Designing a nanobody against a DUF4440 domain-containing protein

The starting design is a 123-residue nanobody that lies against a DUF4440 domain-containing protein from Heligmosomidae, making most of its contacts through CDR3.

Target sequence: METFYSSGNIDKLIEYYHPDAVSVDKGRNIAYGIQGIKQMYSKYFGAYGPTKFEVTDEKYQGTEDYLVLHCRCKMESKIQGAEDVRIVSIWKKHDGKWLVYHEEYSDAT

Starting nanobody: QVQLVESGGGLVQAGGSLRLSCAASGSSFSFPAAGWYRQAPGKERELVAAIFIDGITNYADSVKGRFTISRDNAKNTVYLQMNSLKPEDTAVYYCNFIRLRKMGFPLVLEDYWGKGTPVTVSS

The two are predicted to dock like this:
Amino acid sequence: METFYSSGNIDKLIEYYHPDAVSVDKGRNIAYGIQGIKQMYSKYFGAYGPTKFEVTDEKYQGTEDYLVLHCRCKMESKIQGAEDVRIVSIWKKHDGKWLVYHEEYSDAT
Amino acid sequence: QVQLVESGGGLVQAGGSLRLSCAASGSSFSFPAAGWYRQAPGKERELVAAIFIDGITNYADSVKGRFTISRDNAKNTVYLQMNSLKPEDTAVYYCNFIRLRKMGFPLVLEDYWGKGTPVTVSS
Repeated sequence: METFYSSGNIDKLIEYYHPDAVSVDKGRNIAYGIQGIKQMYSKYFGAYGPTKFEVTDEKYQGTEDYLVLHCRCKMESKIQGAEDVRIVSIWKKHDGKWLVYHEEYSDAT
Repeated sequence: QVQLVESGGGLVQAGGSLRLSCAASGSSFSFPAAGWYRQAPGKERELVAAIFIDGITNYADSVKGRFTISRDNAKNTVYLQMNSLKPEDTAVYYCNFIRLRKMGFPLVLEDYWGKGTPVTVSS
């Protein structure tokens, strides 16, 4: 499995996000908007390094302009080890593109 | 890679019917959403109908009651039944599938588009 984050590509990663997006790592961090999300990725890139990533148990709900996903994700980082999280992702259709509007991570216990 | 194969377009008299179909191949991915868009010459592409994996549908006001969208999840295929066709429905019709890209963060929704199938409705 390939690296989750590439060196020097944070500017491309933020293109997937709605300007008002919020990313929540429950009990650890909240990233508000583009600036907060850029800081989050800068931190995670250094802390996790190459990370293997497997999404399961996808359940979708949606309307014309919103899609909601609940899923489970198993991560394996050479630096941080294994993590098992639950994810809520919300995409909002904005100018014909699906942008990440909200994402939330919690421990899958 | 996902490939979309559209069919069912053509020339039809006003008041007639056509059925469009669009199959996604090259992957066994589950698609959260699929739909049909159309574009008439000199106009912007507009949504005609959308259908979500849970069965919820949305229609443009101009086609409500005349068009029906459906999907066969096992075949990764979406259909548009077009009844009571009007000259105003003349356009190139494009199918759209939405895939979840899950190779890392963020989780991303990706649009896939067909090449388009022309529909001409004559008076």

Numbering is sequential along each chain and follows no antibody scheme. Every structure and every effect on binding described here is computed, not measured.

In the binder's CDR3, Phe105 rests among hydrophobic target residues including Phe4, Phe53 and Ile87, while Leu100, Leu107 and Leu109 gather around target Trp91. Binder Pro32 in CDR1 and Phe52 and Ile53 in CDR2 cover the target's stretch from Tyr60 to Leu67. The framework adds a hydrogen bond from Tyr37 to target Lys93. All changes are made in the binder, and each mutant is built from the running best and compared with it.

1. If the binder takes arginine 101 to lysine, phenylalanine 105 to tyrosine and leucine 107 to arginine, all in CDR3, the complex is predicted to form far less readily. No reliable pose emerges. Binder Leu107 originally lies against target Ile87 and Trp91, so a charge there, beside a new hydroxyl at 105, plausibly suits this greasy surface poorly. The starting design is kept.

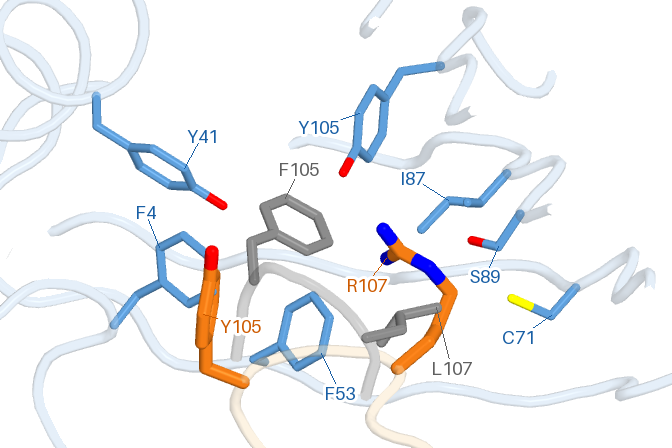
Phenylalanine 105 to tyrosine and leucine 107 to arginine, overlaid on the earlier pose near target Phe4, Phe53 and Ile87, with old side chains gray, new ones orange and target residues blue. Throughout, dashed lines are the polar contacts of just the one model drawn; the text follows the consensus of the predictions, so the two can differ.

2. With phenylalanine 105 to threonine, leucine 109 to serine and aspartate 111 to alanine in place, predicted binding falls sharply. The mutant cannot be placed with confidence. Two large hydrophobic groups become small and polar, including the leucine that touches target Leu67, Trp91 and Trp98. Losing both together may be too costly, and the changes are dropped.

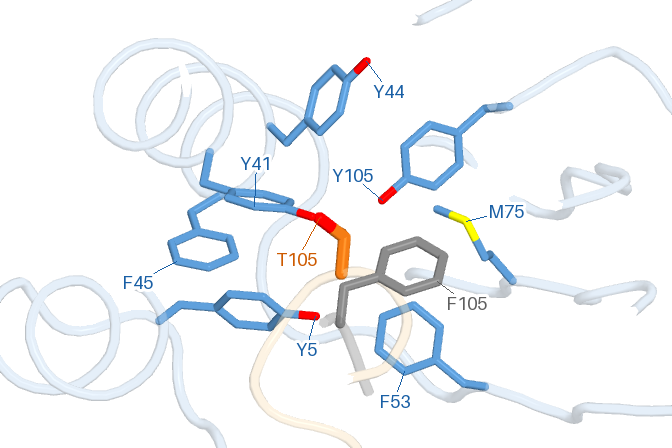
Phenylalanine 105 to threonine, with target Tyr41, Tyr44, Phe45 and Phe53.

3. As for glycine 104 to alanine, proline 106 to lysine and valine 108 to glutamate, this mutant is expected to bind far more loosely. Its pose is uncertain too. In the running best, which stands, Pro106 and Val108 both lean on target Tyr16. Putting charges against that aromatic patch is a possible cause.

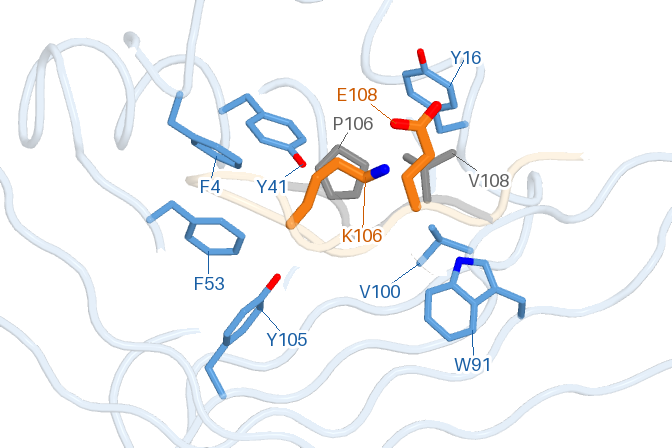
Proline 106 to lysine and valine 108 to glutamate, overlaid on the earlier pose near target Tyr16, Tyr41 and Val100.

4. Next is the mutant with asparagine 58 to glutamate, glycine 104 to arginine and phenylalanine 105 to isoleucine. The predicted verdict is an impaired binder. Of the phenylalanine's target partners, isoleucine keeps Phe53 and Tyr105 but loses Phe4, Cys73, Met75 and Ile87. The two new charges only graze the target, so they seem to offer nothing in return. None is retained.

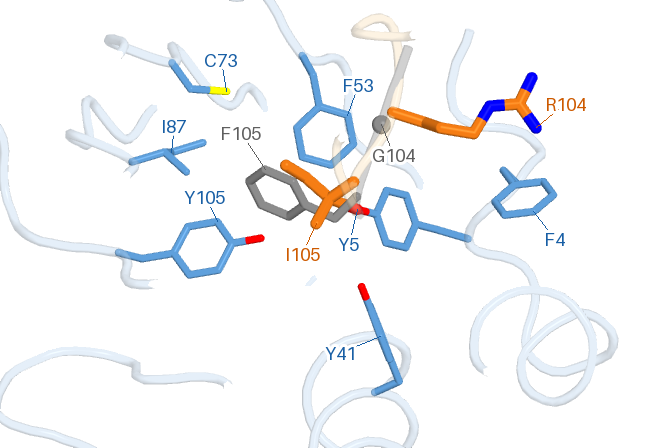
Phenylalanine 105 to isoleucine and glycine 104 to arginine, with target Phe4, Phe53 and Tyr105.

5. If the binder undergoes asparagine 58 to lysine, arginine 101 to leucine and proline 106 to tyrosine, the modelled complex forms about as readily. Binder Leu101 settles against target Tyr16, and Tyr106 trades the proline's contacts for target Leu13 and Tyr41. Lys58 finds no lasting partner, and binder Leu100 leaves target Tyr60. Gains and losses appear to cancel, and the starting design stays.

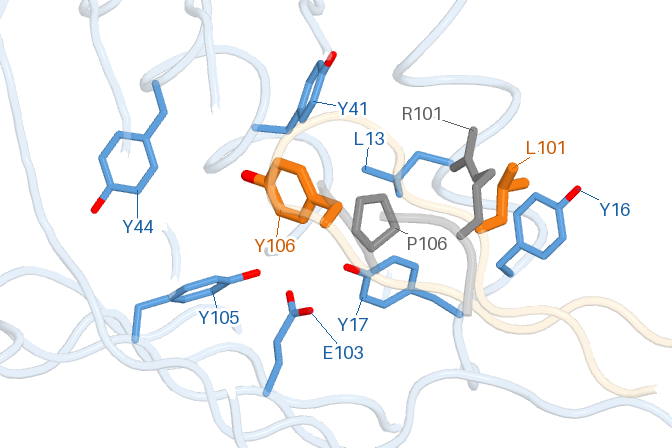
Proline 106 to tyrosine and arginine 101 to leucine, with target Leu13, Tyr16 and Tyr41.

6. With proline 32 to leucine in CDR1 and aspartate 54 to lysine in CDR2, predicted binding drops steeply. The leucine meets target Tyr60 and Leu67, just as proline does. The lysine loses the aspartate's faint touch on target Gln61 and Gly62, and binder Leu100 again leaves target Tyr60. These small shifts do not explain so large a fall. Both changes are discarded.

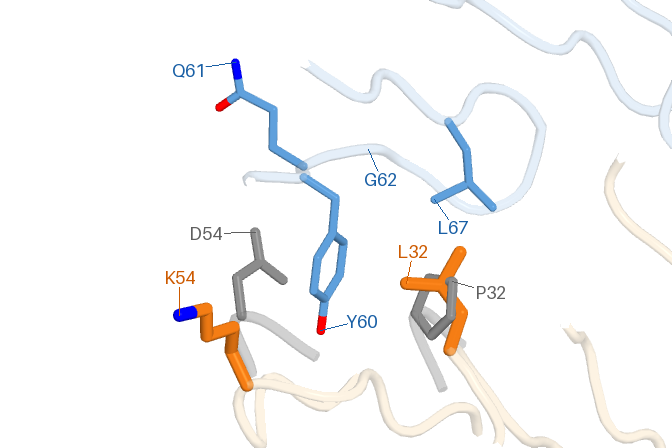
Proline 32 to leucine and aspartate 54 to lysine, with target Tyr60, Gln61, Gly62 and Leu67.

7. As for proline 32 to valine, isoleucine 53 to lysine and lysine 102 to glutamine, this mutant is predicted to bind more tightly. The salt bridge to target Glu58 passes from binder position 102 to Lys53, which also lies along target Tyr60. Gln102 gives up target Val55 to pack against target Phe53 and hydrogen-bond to its backbone. Binder Val32 keeps the contact with Tyr60, and binder Phe52 and Asp54 now reach that residue too.

Lysine plausibly suits position 53 because its carbon chain can cover a ring while its tip pairs with an acid, though credit cannot be divided among the changes. All three enter the running best.

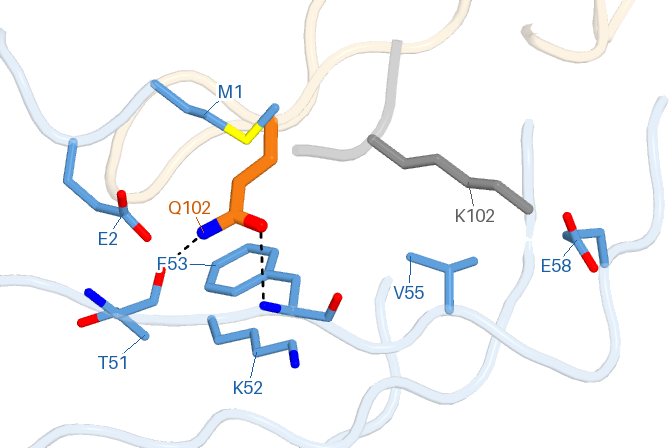
Lysine 102 to glutamine, with target Thr51, Phe53, Val55 and Glu58.

8. Next is the mutant with valine 32 to leucine and leucine 109 to tyrosine. The predicted verdict is a severely impaired binder, with no dependable pose. Both side chains grow, one beside target Tyr60 and the other among target Leu67, Trp91 and Trp98, so crowding is possible. Leucine 32 has now appeared in two much weaker predictions, though never alone. The running best holds.

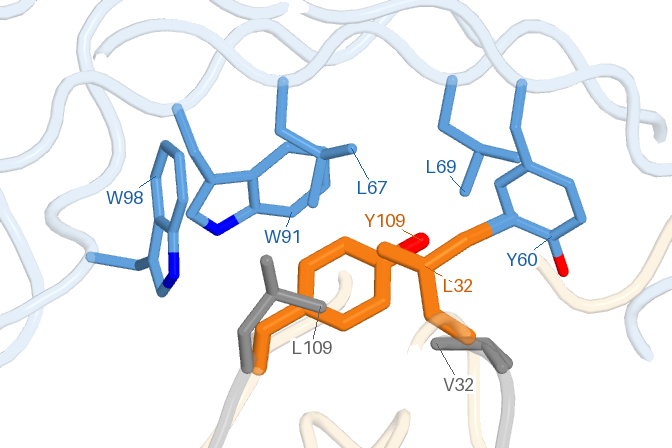
Leucine 109 to tyrosine and valine 32 to leucine, with target Tyr60, Leu67, Trp91 and Trp98.

9. If the binder takes isoleucine 56 to leucine in CDR2 and glycine 104 to arginine in CDR3, the complex is expected to form much less readily. Leu56 remains at the fringe of the interface. Arg104 leans on target Phe4, while the backbone hydrogen bond that binder Phe105 makes to target Tyr105 in the running best disappears. As in mutant 4, a charge may be unwelcome at this aromatic site. Neither change is kept.

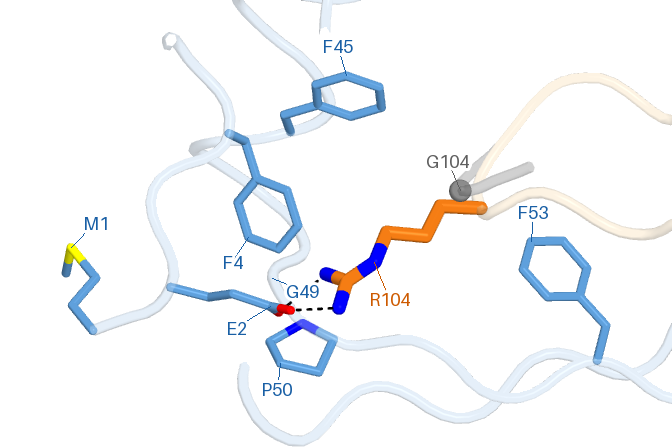
Glycine 104 to arginine, with target Phe4, Phe45 and Phe53.

10. With aspartate 54 to asparagine and glutamine 102 to isoleucine in place, computed binding falls. Asn54 preserves the hydrogen bond to the backbone of target Tyr60, though not the packing. Ile102 touches target Val55, but its side chain cannot replace the glutamine's hydrogen bond to the Phe53 backbone. Binder Phe105 also loses its bond to target Tyr105. The missing bonds may account for the decline, and the mutant is set aside.

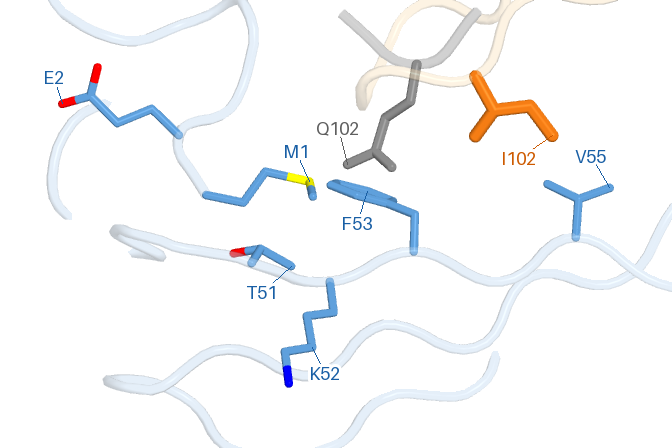
Glutamine 102 to isoleucine, with target Thr51, Phe53 and Val55.

11. As for alanine 33 to arginine, methionine 103 to leucine and proline 106 to alanine, this mutant is modelled as binding more tightly. In CDR1, Arg33 brushes target Thr63, Glu64, Leu67 and Trp98, where alanine has no regular contact. Leu103 keeps the methionine's target partners, Phe4, Leu13 and Tyr16. Ala106 holds target Tyr17 but releases Leu13 and Tyr41, and binder Phe105 gains target Phe45.

Removing proline may let CDR3 settle differently, but the contacts give no clear cause, and binder Asp54 even loses its bond to target Tyr60. This mutant becomes the running best.

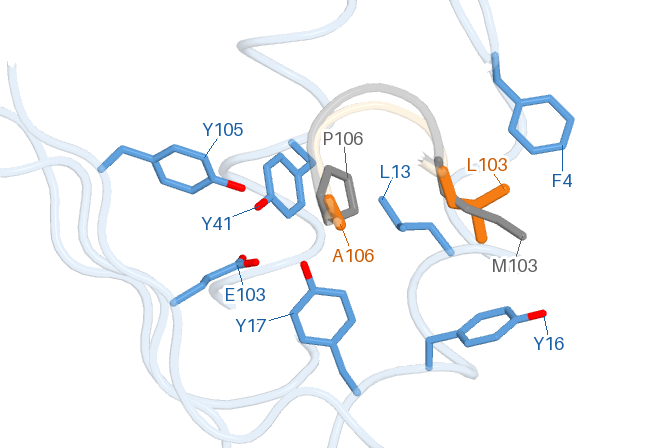
Proline 106 to alanine and methionine 103 to leucine, with target Phe4, Leu13, Tyr16 and Tyr17.

12. Next is the mutant with phenylalanine 105 to leucine and aspartate 111 to tyrosine. The predicted verdict is an impaired binder. Leucine keeps target Tyr41, Tyr44, Phe45, Tyr48 and Thr51, but loses Phe53. Binder Tyr111 replaces a hydrogen bond to target Trp98 with packing on residues 96 to 98, and the backbone bond from binder Leu107 to target Trp91 goes. Either change could be responsible, and both are dropped.

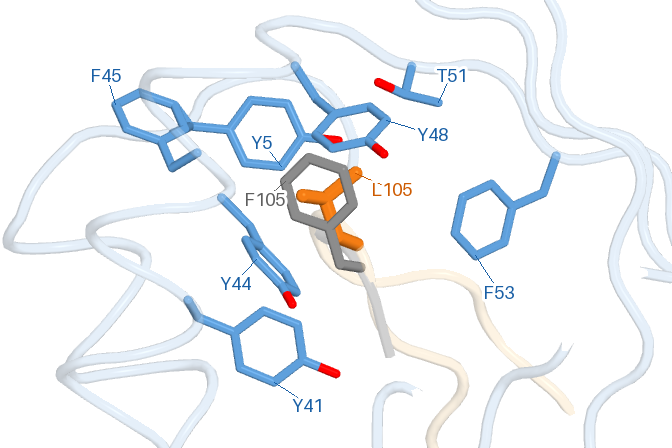
Phenylalanine 105 to leucine, with target Tyr41, Tyr44, Phe45, Tyr48 and Phe53.

13. If the binder undergoes leucine 103 to isoleucine and phenylalanine 105 to leucine, the complex is predicted to form about as readily. Ile103 loses target Phe4, but Leu105 this time keeps all the phenylalanine's partners. The backbone bond to target Trp91 is missing again, so its loss alone seems affordable. The comparison casts suspicion on tyrosine 111 in mutant 12, unless isoleucine 103 compensates here. The running best is unchanged.

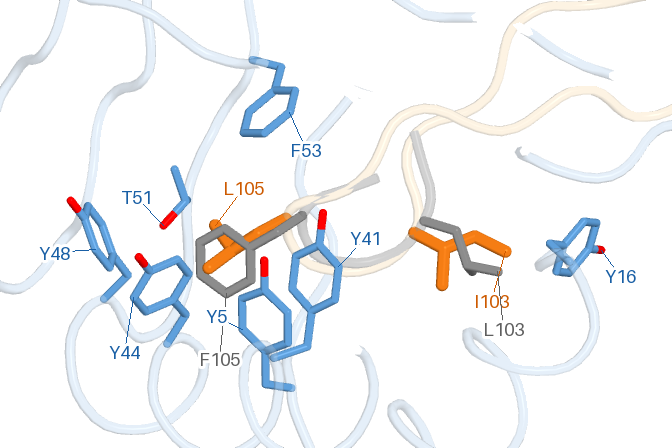
Phenylalanine 105 to leucine and leucine 103 to isoleucine, with target Tyr16, Tyr41, Tyr44 and Phe53.

14. With leucine 100 to methionine and glycine 104 to tryptophan in place, predicted binding stays roughly level. Met100 keeps target Leu69 and Trp91. Where glycine makes only glancing contact, Trp104 lies against target Phe4, Tyr41, Tyr44 and Phe45 and hydrogen-bonds to the Gly49 backbone, while binder Phe105 loses Phe45. There is evidently room for a ring, but extra contact brings no clear gain, and neither change is adopted.

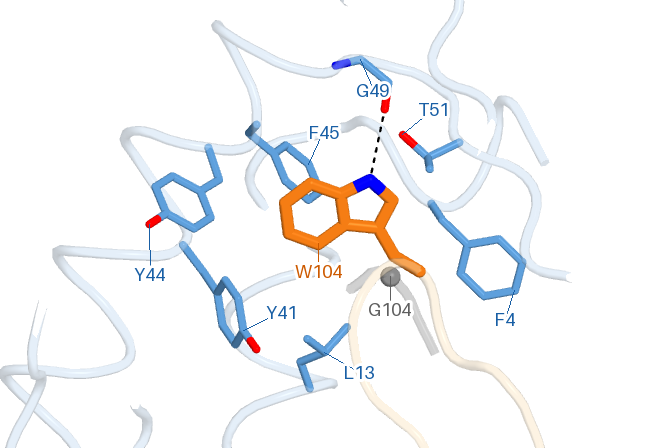
Glycine 104 to tryptophan, with target Phe4, Tyr41, Tyr44, Phe45 and Gly49.

15. As for aspartate 54 to asparagine, phenylalanine 105 to arginine and valine 108 to tyrosine, this mutant is expected to bind much like the running best, which stays. Binder Arg105 gives up much of the aromatic packing but keeps its backbone bond to target Tyr105 and forms a salt bridge with target Asp25. Reaching an acid may be what makes this charge tolerable. Binder Tyr108 adds target Leu13 to the contact with Tyr16, and Asn54 only skims target Tyr60.

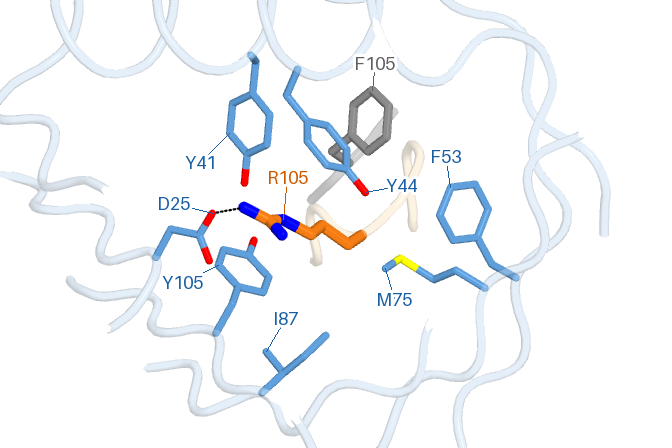
Phenylalanine 105 to arginine, with target Asp25, Tyr44, Met75 and Tyr105.

16. Next is the mutant with arginine 33 to lysine and leucine 109 to proline. The predicted verdict is a badly impaired binder. Lys33 no longer reaches target Leu67 or Trp98, and Pro109 trades target Leu67 for Leu99. Further along CDR3, Gln102 loses its hydrogen bonds to the backbone of target Thr51 and Phe53, which suggests that proline's rigid ring distorts the loop. Both changes are discarded.

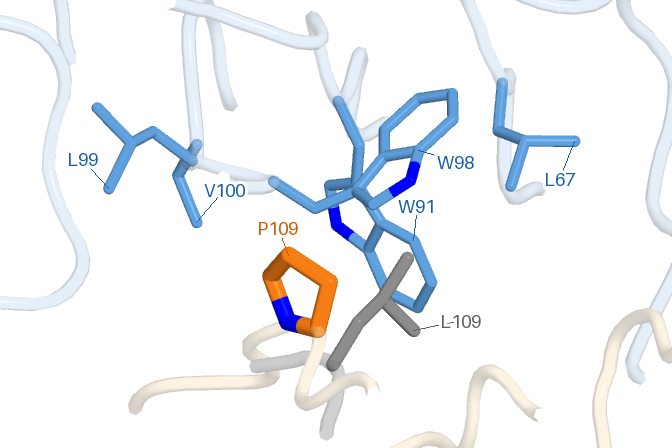
Leucine 109 to proline, with target Leu67, Trp91, Trp98 and Leu99.

17. If the binder takes aspartate 54 to asparagine and asparagine 58 to leucine, both in CDR2, the complex is predicted to form more readily. Leu58 turns a faint touch into packing on target Gly62 and Thr63. Asn54 hydrogen-bonds to the backbone of target Tyr60, and binder Arg33 to that of Thr63. Asparagine 54 comes with no gain in mutants 10 and 15, so leucine is the likelier contributor, although the two may cooperate. Both join the running best.

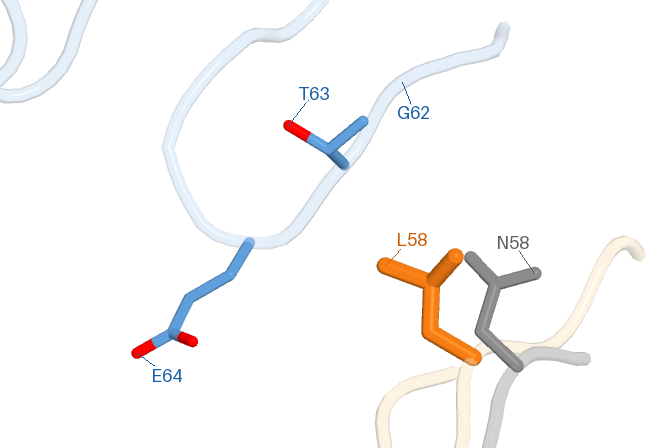
Asparagine 58 to leucine, with target Gly62, Thr63 and Glu64.

18. With phenylalanine 105 to arginine and leucine 109 to alanine in place, modelled binding stays about level. Binder Arg105 again finds an acid, this time target Glu83, and keeps target Tyr48, Thr51 and the backbone bond to Tyr105. Ala109 touches only target Trp91, but binder Arg33 and Asp111 pack on Leu67 and Trp98, perhaps covering for the leucine. The running best is retained.

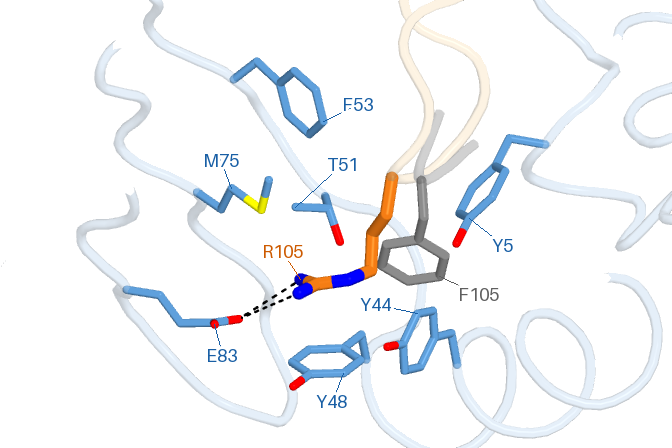
Phenylalanine 105 to arginine, with target Tyr48, Thr51 and Glu83.

The best design overall is mutant 17, which combines its own changes with those of mutants 7 and 11. It is predicted to bind far better than the starting design, and its interface is modelled with confidence.

Final nanobody: QVQLVESGGGLVQAGGSLRLSCAASGSSFSFVRAGWYRQAPGKERELVAAIFKNGITLYADSVKGRFTISRDNAKNTVYLQMNSLKPEDTAVYYCNFIRLRQLGFALVLEDYWGKGTPVTVSS

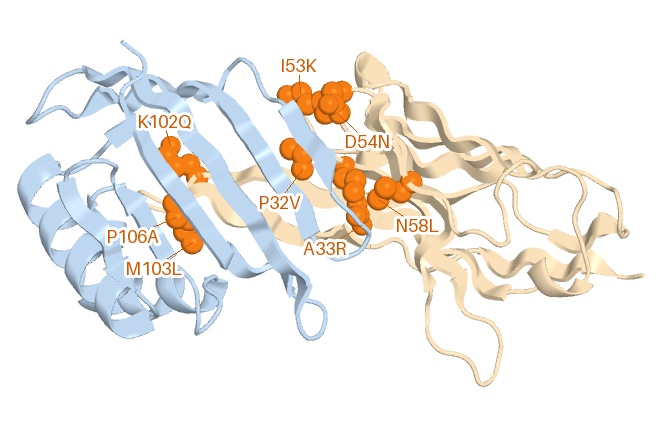
The whole final complex, with the target pale blue, the binder pale orange and side chains that differ from the start shown as orange spheres.

For this target, the predictions favor a largely hydrophobic CDR3 supported by backbone hydrogen bonds. Binder Phe105 sits among target Tyr41, Tyr44, Phe45, Tyr48 and Phe53. Leucine can stand in for it, as can an arginine that reaches an acid. Binder Leu100, Leu107 and Leu109 cover target Trp91, with alanine tolerated at 109, while Leu103, Ala106 and Val108 supply nonpolar contacts around target Tyr16 and Tyr17. Binder Gln102 and Asp111 provide hydrogen bonds to the target's Thr51 and Phe53 backbone and to Trp98.

In CDR1 and CDR2, the predictions favor a compact valine at 32 and an aromatic ring at 52 against target Tyr60, with a lysine at 53 to reach target Glu58. They also favor arginine at 33 and asparagine at 54 to bond with the target backbone, and leucine at 58 to cover target Gly62 and Thr63.

The choices to avoid are less certain, because every mutant carries several changes. Weaker predictions accompany leucine at 32, lysine at 54, isoleucine at 102, arginine at 104, charges at 106 to 108, and replacement of Asp111. The same holds for tyrosine, threonine or isoleucine at 105, and for serine, tyrosine or proline at 109.